Designing a minibinder against a tail fiber assembly protein

The target was a tail fiber assembly protein from Enterobacteriaceae, possibly a single domain of the full protein.

Target sequence: MSVYAVVNSDGAIVNTILWDGKSEWVKPKGMDVVLCSETEGVIGGTYRDGVFSPPPEIAPPKSESIAEAEQTRITLLSDAALAIAPLQDAVDLGIATADEQQELTEWKQYRVQVNRIDTSTSPDVVWPEKPQT

The site centered on a beta strand running from target Val14 to Leu18. Around it lay loops bearing Trp25, Glu38, Val42 and Ile43, and a stretch from Glu57 to Pro60 that led toward a helix containing Glu64. The binder had 93 residues.

Starting binder: GPPSAEIELEDGNTLVLRPVERRYDGRLRPRLNVLQRPSPKAPEDVQFNQPPGPPAYEILRSPEKQRAFVEELRRRAEAQGLRLRVLKIFRFQ

In silico complex, binder last:
Amino acid sequence: MSVYAVVNSDGAIVNTILWDGKSEWVKPKGMDVVLCSETEGVIGGTYRDGVFSPPPEIAPPKSESIAEAEQTRITLLSDAALAIAPLQDAVDLGIATADEQQELTEWKQYRVQVNRIDTSTSPDVVWPEKPQT
Amino acid sequence: GPPSAEIELEDGNTLVLRPVERRYDGRLRPRLNVLQRPSPKAPEDVQFNQPPGPPAYEILRSPEKQRAFVEELRRRAEAQGLRLRVLKIFRFQ
């Protein structure tokens, strides 16, 4: 069984089939059946002069993009919390070094920036870079 | 490899669902491709585009998402005047 594209007279791919190239079936009138791969044979794409072209890019649902960004935010906030906790303890105990105080400030600034990101602008969200250590 | 699922249609056609990567917003995303296995009895022209939805790996892991995907195919088949007869075989690749 191989994948074939069913191509109309305009060169548009209107269907994709699994066929052995031999078994009888009712071929649509005025259409060509062209061997292809699953990445070439995409309904809405085109076949012209031996060349497959993809259909216009289809964006994923906005709700899927927003959910991906929300998961990213959760991960980044968790990373910040893990970095902040021991630094904050050192400050609270009065034993933080100057470097630890600086690092704490940088991680807290990062956490504020991450929390303020508007994920409803997905997929155009730009995440801040983590503090360097 | 073997198809992830097969759905027999009332007209004798079979839809074969297979994982495939599709490009969306410059990213490759795993989707379930819907391929038709033709039959001598089938109507000439039945089109099943991949429905919108979660990536293939999420569907393959979740019985709830599998049901939703099949129900969407049923709705699309009914819109074309077909009644979807279910023979479901989900296999992991």

All structures and outcomes were computed rather than measured, so any gain, loss or lack of change in binding was a computational prediction. Each variant was built from the best design so far, the incumbent, and compared with it.

The first variant changed binder Tyr24 to Arg, Arg31 to Glu and Leu35 to Met. Tyr24 had rested on target Ile58, Arg31 had formed a salt bridge with Glu64, and Leu35 had packed against Val3, Thr16 and Leu18. The calculation disfavored the set and found no reliable placement for the binder. Putting an acid where a base had faced Glu64 could have caused repulsion, but the two altered packing residues were also suspects.

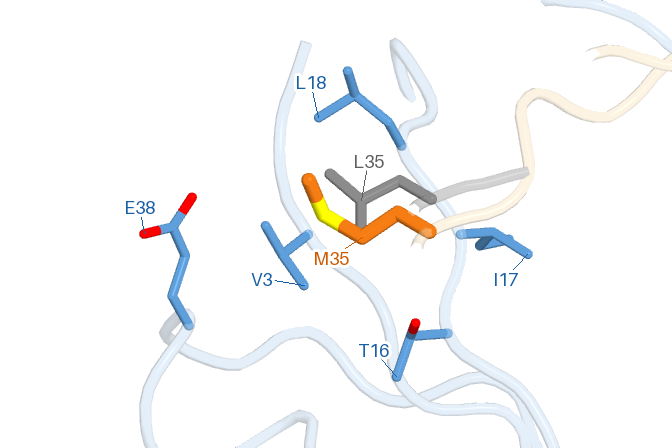
Binder Leu35 to Met near target Val3, Thr16 and Leu18, with the old side chain in gray, the new one in orange and target residues in blue. Only one of the repeated predictions is pictured each time, with dashes for its possible hydrogen bonds; only those that persist from model to model count as bonds in the text.

Binder Arg37, which lay against target Met1 from the binder's third strand, was next changed to Phe. This was expected to hurt badly, and the modeled complex became uncertain. Although Phe often packs well with methionine, a rigid ring may have fitted this spot less well than a flexible, charged chain.

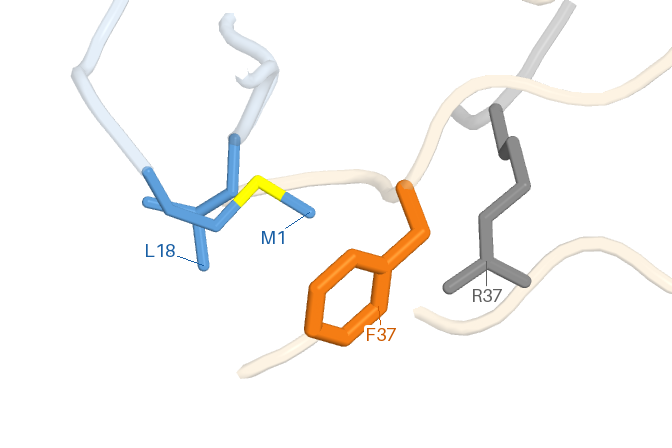
Binder Arg37 to Phe beside target Met1 and Leu18.

Another variant combined binder Val16 to Leu, Glu21 to Leu and Arg29 to Gln. Val16 had packed on target Leu18, Glu21 had grazed Thr39, and Arg29 had lain on Pro60 while pairing with Glu64 and Glu68. It was strongly disfavored, with no trustworthy binding arrangement. Gln cannot form salt bridges, which offered one explanation, though the replacements could not be separated.

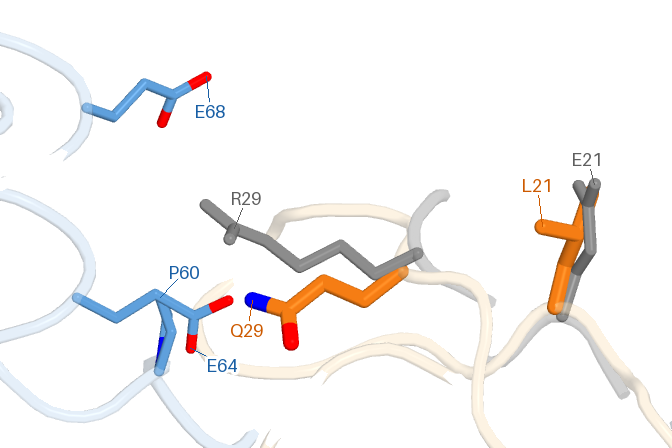
Binder Arg29 to Gln and Glu21 to Leu, laid onto the earlier design's pose, with target Pro60, Glu64 and Glu68.

Binder Arg18 to Ile, Glu44 to Trp and Asn49 to Leu came together. Arg18 had made a salt bridge with target Glu38, Glu44 had brushed Val26, Pro28 and Lys29, and Asn49 had packed on Ile43. The calculation came out heavily against this variant and could not dock it convincingly. Losing the charge partner of Glu38 or crowding a loop with Trp might each have contributed.

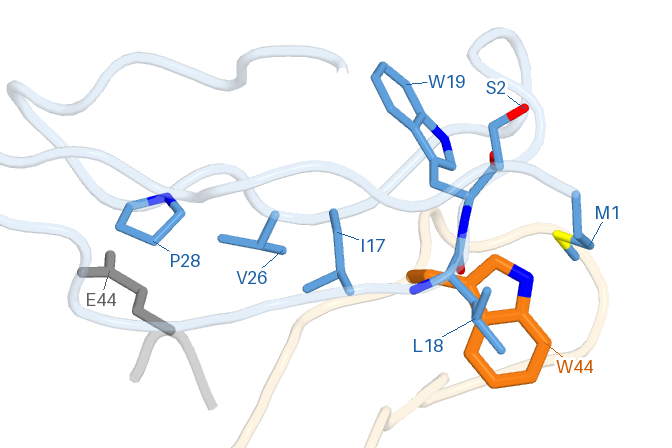
Binder Glu44 to Trp, laid onto the earlier design's pose, with target residues including Trp19, Val26 and Pro28.

Binder Arg23, in only glancing contact with target Glu57, was changed to Phe. The replacement was expected to hurt, and the binder's position was again unresolved. So light a contact explained little, although a positive charge may have been useful near this acidic surface.

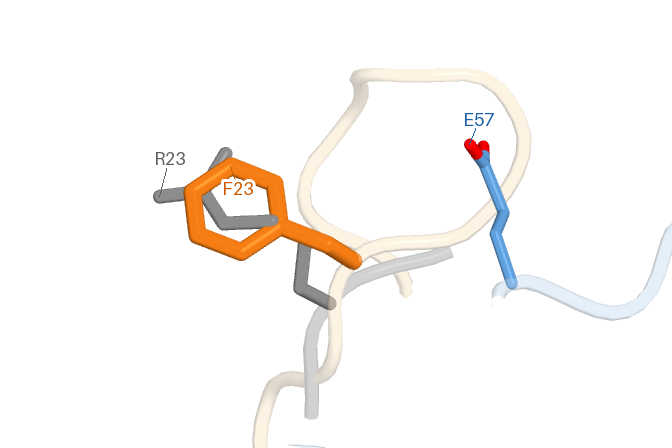
Binder Arg23 to Phe near target Glu57.

Binder Gln36 was then changed to Leu. It had hydrogen-bonded to target Asn15, while its backbone paired with those of Thr16 and Leu18. The calculation favored this variant, which became the incumbent. Leu36 kept the backbone pairing and exchanged the Asn15 bond for packing on Ile17. Covering a nonpolar side chain was probably worth more than a polar bond for which water could compete.

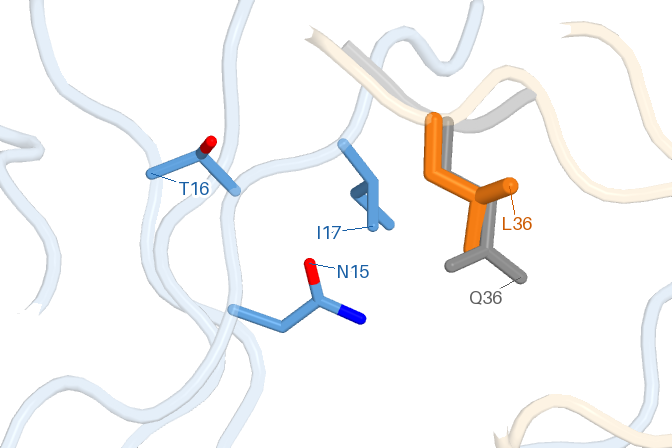
Binder Gln36 to Leu beside target Asn15, Thr16 and Ile17.

In the new incumbent, binder Asn33 donated a hydrogen bond to target Glu38. Changing Asn33 to Ser was disfavored. Ser made no lasting contact with the target, presumably because it was too short to reach the carboxylate.

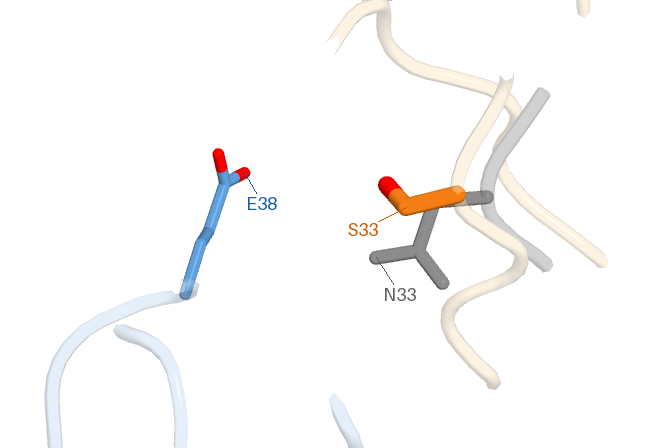
Binder Asn33 to Ser near target Glu38.

Binder Gln47, a loop residue that now only skimmed target Val14 and Asn15, was changed to Phe. The calculation was indifferent, so the incumbent stayed. The ring settled against Asn15, but that added packing apparently brought no net gain.

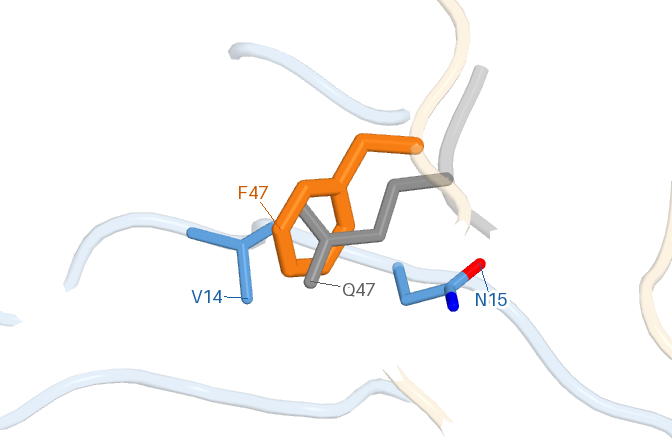
Binder Gln47 to Phe beside target Val14 and Asn15.

Binder Asn33, the hydrogen-bond partner of target Glu38, was also changed to Tyr. A large penalty was predicted, and no dependable model of the complex emerged. Together with the Ser result, this suggested that the position needed a donor of suitable length, with Ser too short and Tyr too bulky.

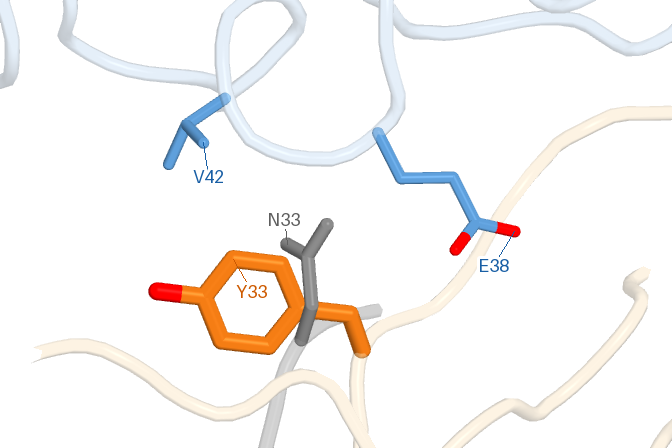
Binder Asn33 to Tyr near target Glu38 and Val42.

The next variant changed binder Asp45 to Ala, Val46 to Pro and Gly53 to Asn, all in loops. Asp45 had lacked a stable contact, the Val46 backbone had hydrogen-bonded to target Asn15, and Gly53 had grazed Glu64. The combination was expected to help and was carried forward. Ala45 lightly touched Val26, Pro46 kept the backbone bond, and Asn53 made no steady contact with the target. Proline may have stiffened the loop, and Ala may have suited the nonpolar neighborhood better than Asp, but neither was tested alone.

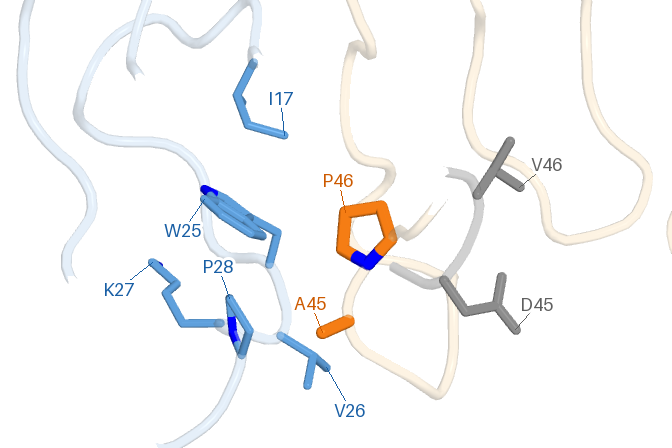
Binder Asp45 to Ala and Val46 to Pro, with the old binder laid onto the new pose, near target Ile17, Trp25, Val26 and Pro28.

Binder Tyr57, in a helix that just reached target Gln71, was changed to Phe. This was expected neither to help nor to hurt, and it was not kept. Phe57 packed on Glu64, Ala67, Glu68 and Gln71 and made a backbone hydrogen bond to Glu64. Binder Arg27 gained a salt bridge with target Glu68 and binder Glu58 a hydrogen bond to Ser63, while binder Tyr24 lost its backbone bond to target Glu57. More contacts did not amount to better predicted binding.

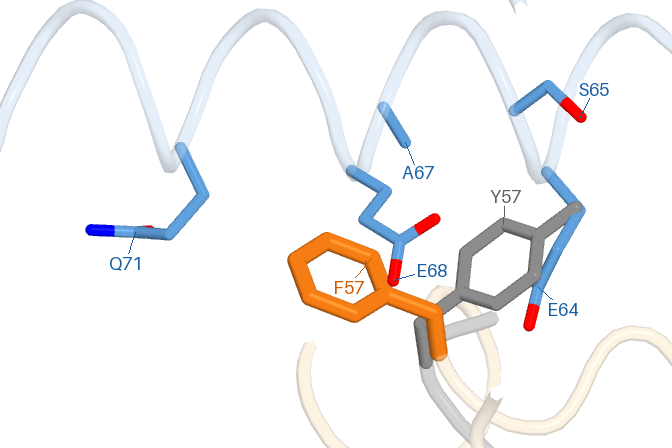
Binder Tyr57 to Phe beside target Glu64, Ala67, Glu68 and Gln71.

Binder Gln47, still lightly touching target Val14 and Asn15, was then changed to Tyr. This replacement was favored and entered the incumbent. Tyr47 packed on both residues, although binder Tyr24 lost its backbone bond to target Glu57. Since Phe had been neutral in an earlier background, the hydroxyl may have mattered, perhaps by suiting a partly exposed position.

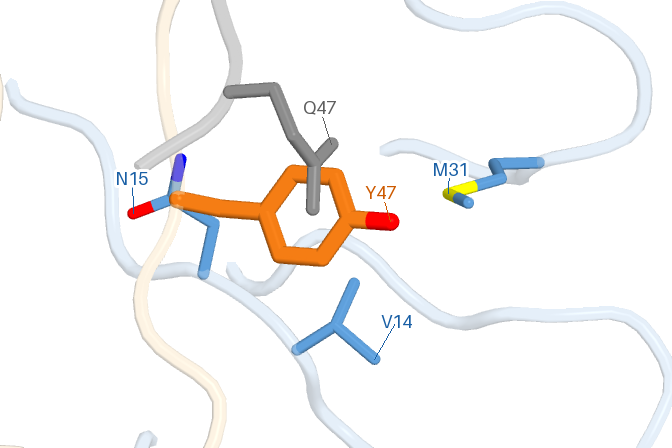
Binder Gln47 to Tyr near target Val14, Asn15 and Met31.

The neighboring binder Phe48, in marginal contact with target Val14 and Ile43, was changed to Ser. Predicted binding held level, and the incumbent remained. Ser48 hydrogen-bonded to the Val14 backbone and packed on Asn15, while binder Pro46 lost its bond to Asn15. These changes may have canceled out.

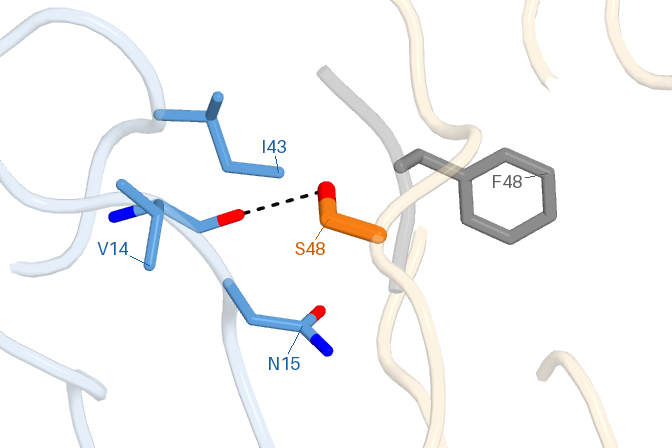
Binder Phe48 to Ser near target Val14, Asn15 and Ile43.

Binder Glu21 to Ile, Arg29 to Tyr and Pro38 to Met were tried jointly. Glu21 had brushed target Thr39, Arg29 by now only grazed Glu68 and Pro123, and Pro38 had packed on Ile17 and Trp25. The calculation disfavored the variant by a wide margin. Ile21 made no steady contact, Tyr29 lay on Pro60, and Met38 retained both of proline's partners. However, the binder shifted, losing the packing of its Val20 on target Glu38 and Pro51 on Ile43, and the backbone bond from Gly26 to Glu57. Removing a rigid proline or a positive charge might have caused the movement.

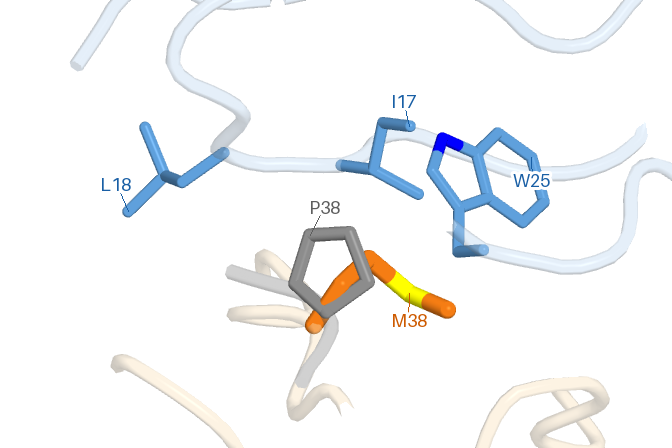
Binder Pro38 to Met beside target Ile17, Leu18 and Trp25.

Binder Gln66, a helix residue with no persistent target contact, was changed to Leu. The calculation showed no preference, and the replacement was dropped. Leu66 also stayed away from the target, which probably explained the result. Elsewhere, binder Glu44 came to pack on target Val26 and Ala45 on Trp25, while Gln50 took over from Pro51 on Ile43.

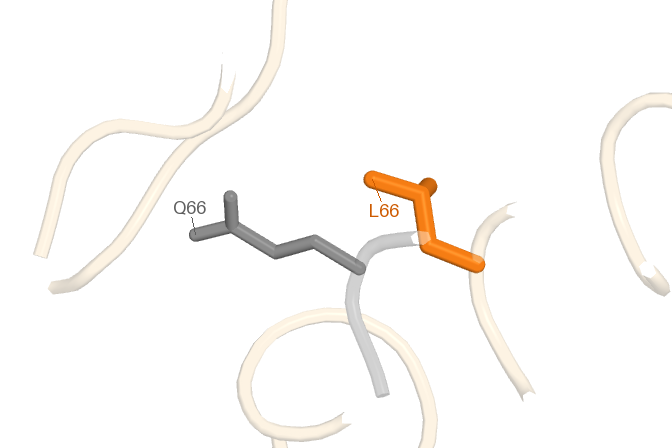
Binder Gln66 to Leu, with no target residue close enough to be drawn.

A further variant joined binder Asp25 to Glu, Phe48 to Ser and Leu82 to Lys. Asp25 had packed on target Pro60 and made a backbone bond to Glu57, Phe48 had skimmed Val14 and Ile43, and Leu82 had been out of contact. The set was expected to help, and all three were kept. Glu25 held only the Pro60 contact, Ser48 packed on Asn15, and Lys82 remained off the interface. Binder Gln50 replaced Pro51 on Ile43, and Pro46 lost its bond to Asn15. Ser48 alone had been neutral, pointing to the other replacements or to the combination, but the contacts did not explain the gain.

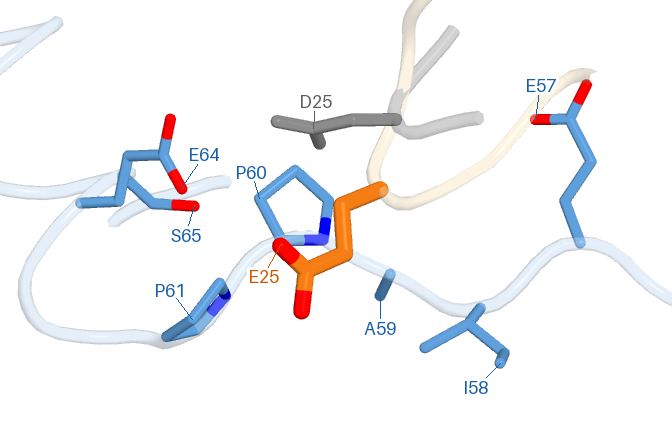
Binder Asp25 to Glu beside the target stretch that includes Glu57, Pro60 and Glu64.

Binder Arg23 to Ala, Arg37 to Gln and Glu44 to Ala followed. Arg23 had grazed target Glu57, Arg37 had packed on Met1, and Glu44 had brushed Val26. This variant was disfavored. Ala23 lost contact, Gln37 still lay on Met1, and Ala44 packed on Val26, but binder Ala45 left Val26 and Tyr24 left Ile58. Both arginines had also fared poorly as Phe, so their charge or length may have mattered, though no single replacement could be blamed here.

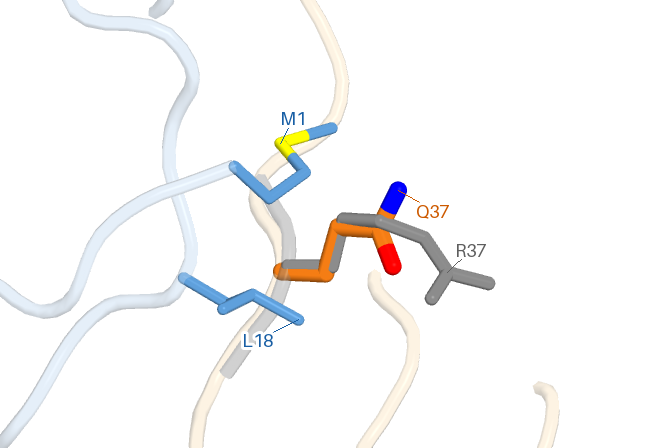
Binder Arg37 to Gln beside target Met1 and Leu18.

Binder Tyr47, which in this incumbent only lightly touched target Asn15, was changed to Phe. Removing the hydroxyl was expected to hurt. Phe47 made a backbone bond to Asn15 and binder Asn33 packed on Glu38, but Ala45 came off target Val26 and Pro28, and Pro46 came off Trp25. In line with the earlier variants here, Tyr seemed to support the loop better than Phe, although no bond from its hydroxyl to the target was seen.

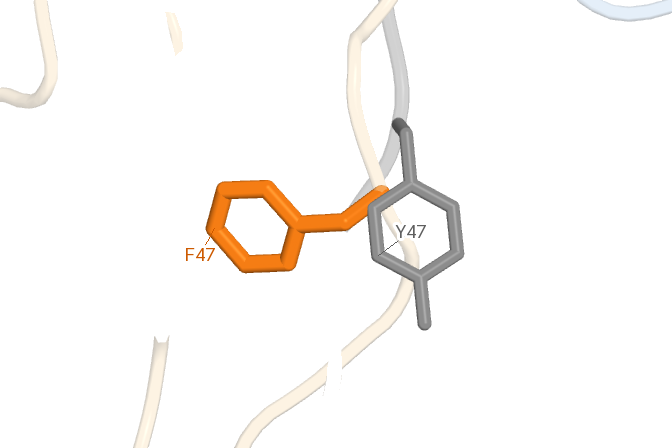
Binder Tyr47 to Phe, with the old binder laid onto the new pose and no target residue close enough to be drawn.

The best design overall therefore carried Asp25 to Glu, Gln36 to Leu, Asp45 to Ala, Val46 to Pro, Gln47 to Tyr, Phe48 to Ser, Gly53 to Asn and Leu82 to Lys. The calculation favored it greatly over the start and modeled its interface with confidence.

Final binder: GPPSAEIELEDGNTLVLRPVERRYEGRLRPRLNVLLRPSPKAPEAPYSNQPPNPPAYEILRSPEKQRAFVEELRRRAEAQGKRLRVLKIFRFQ

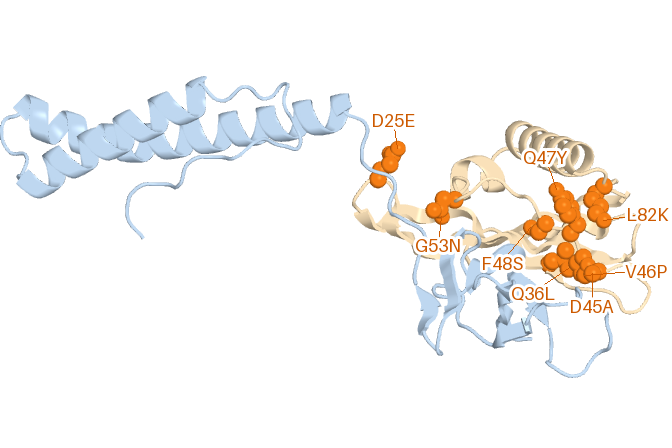
The whole final complex, with the target in pale blue, the binder in pale orange and side chains that differ from the start as orange spheres.

The predictions favored a binder strand paired backbone to backbone with target Thr16 and Leu18 and flanked by nonpolar packing. Binder Leu36 and Pro38 covered target Ile17, while Val16 and Leu35 covered Leu18. In the adjoining binder loop, the favored design placed compact Ala45 and Pro46 against target Val26, Pro28 and Trp25, with Tyr preferred to Gln or Phe at position 47. Farther along the site, binder Tyr24 and Glu25 rested on target Ile58 and Pro60.

In the models, the target's acidic residues were best met by positive charges and well-sized donors, with binder Arg18 and Asn33 at Glu38 and Arg29 at Glu64. The predictions argued against Ser or Tyr at binder position 33 and against Phe at 23 or 37. Every variant that removed an interface arginine was disfavored, although most of those carried other replacements too.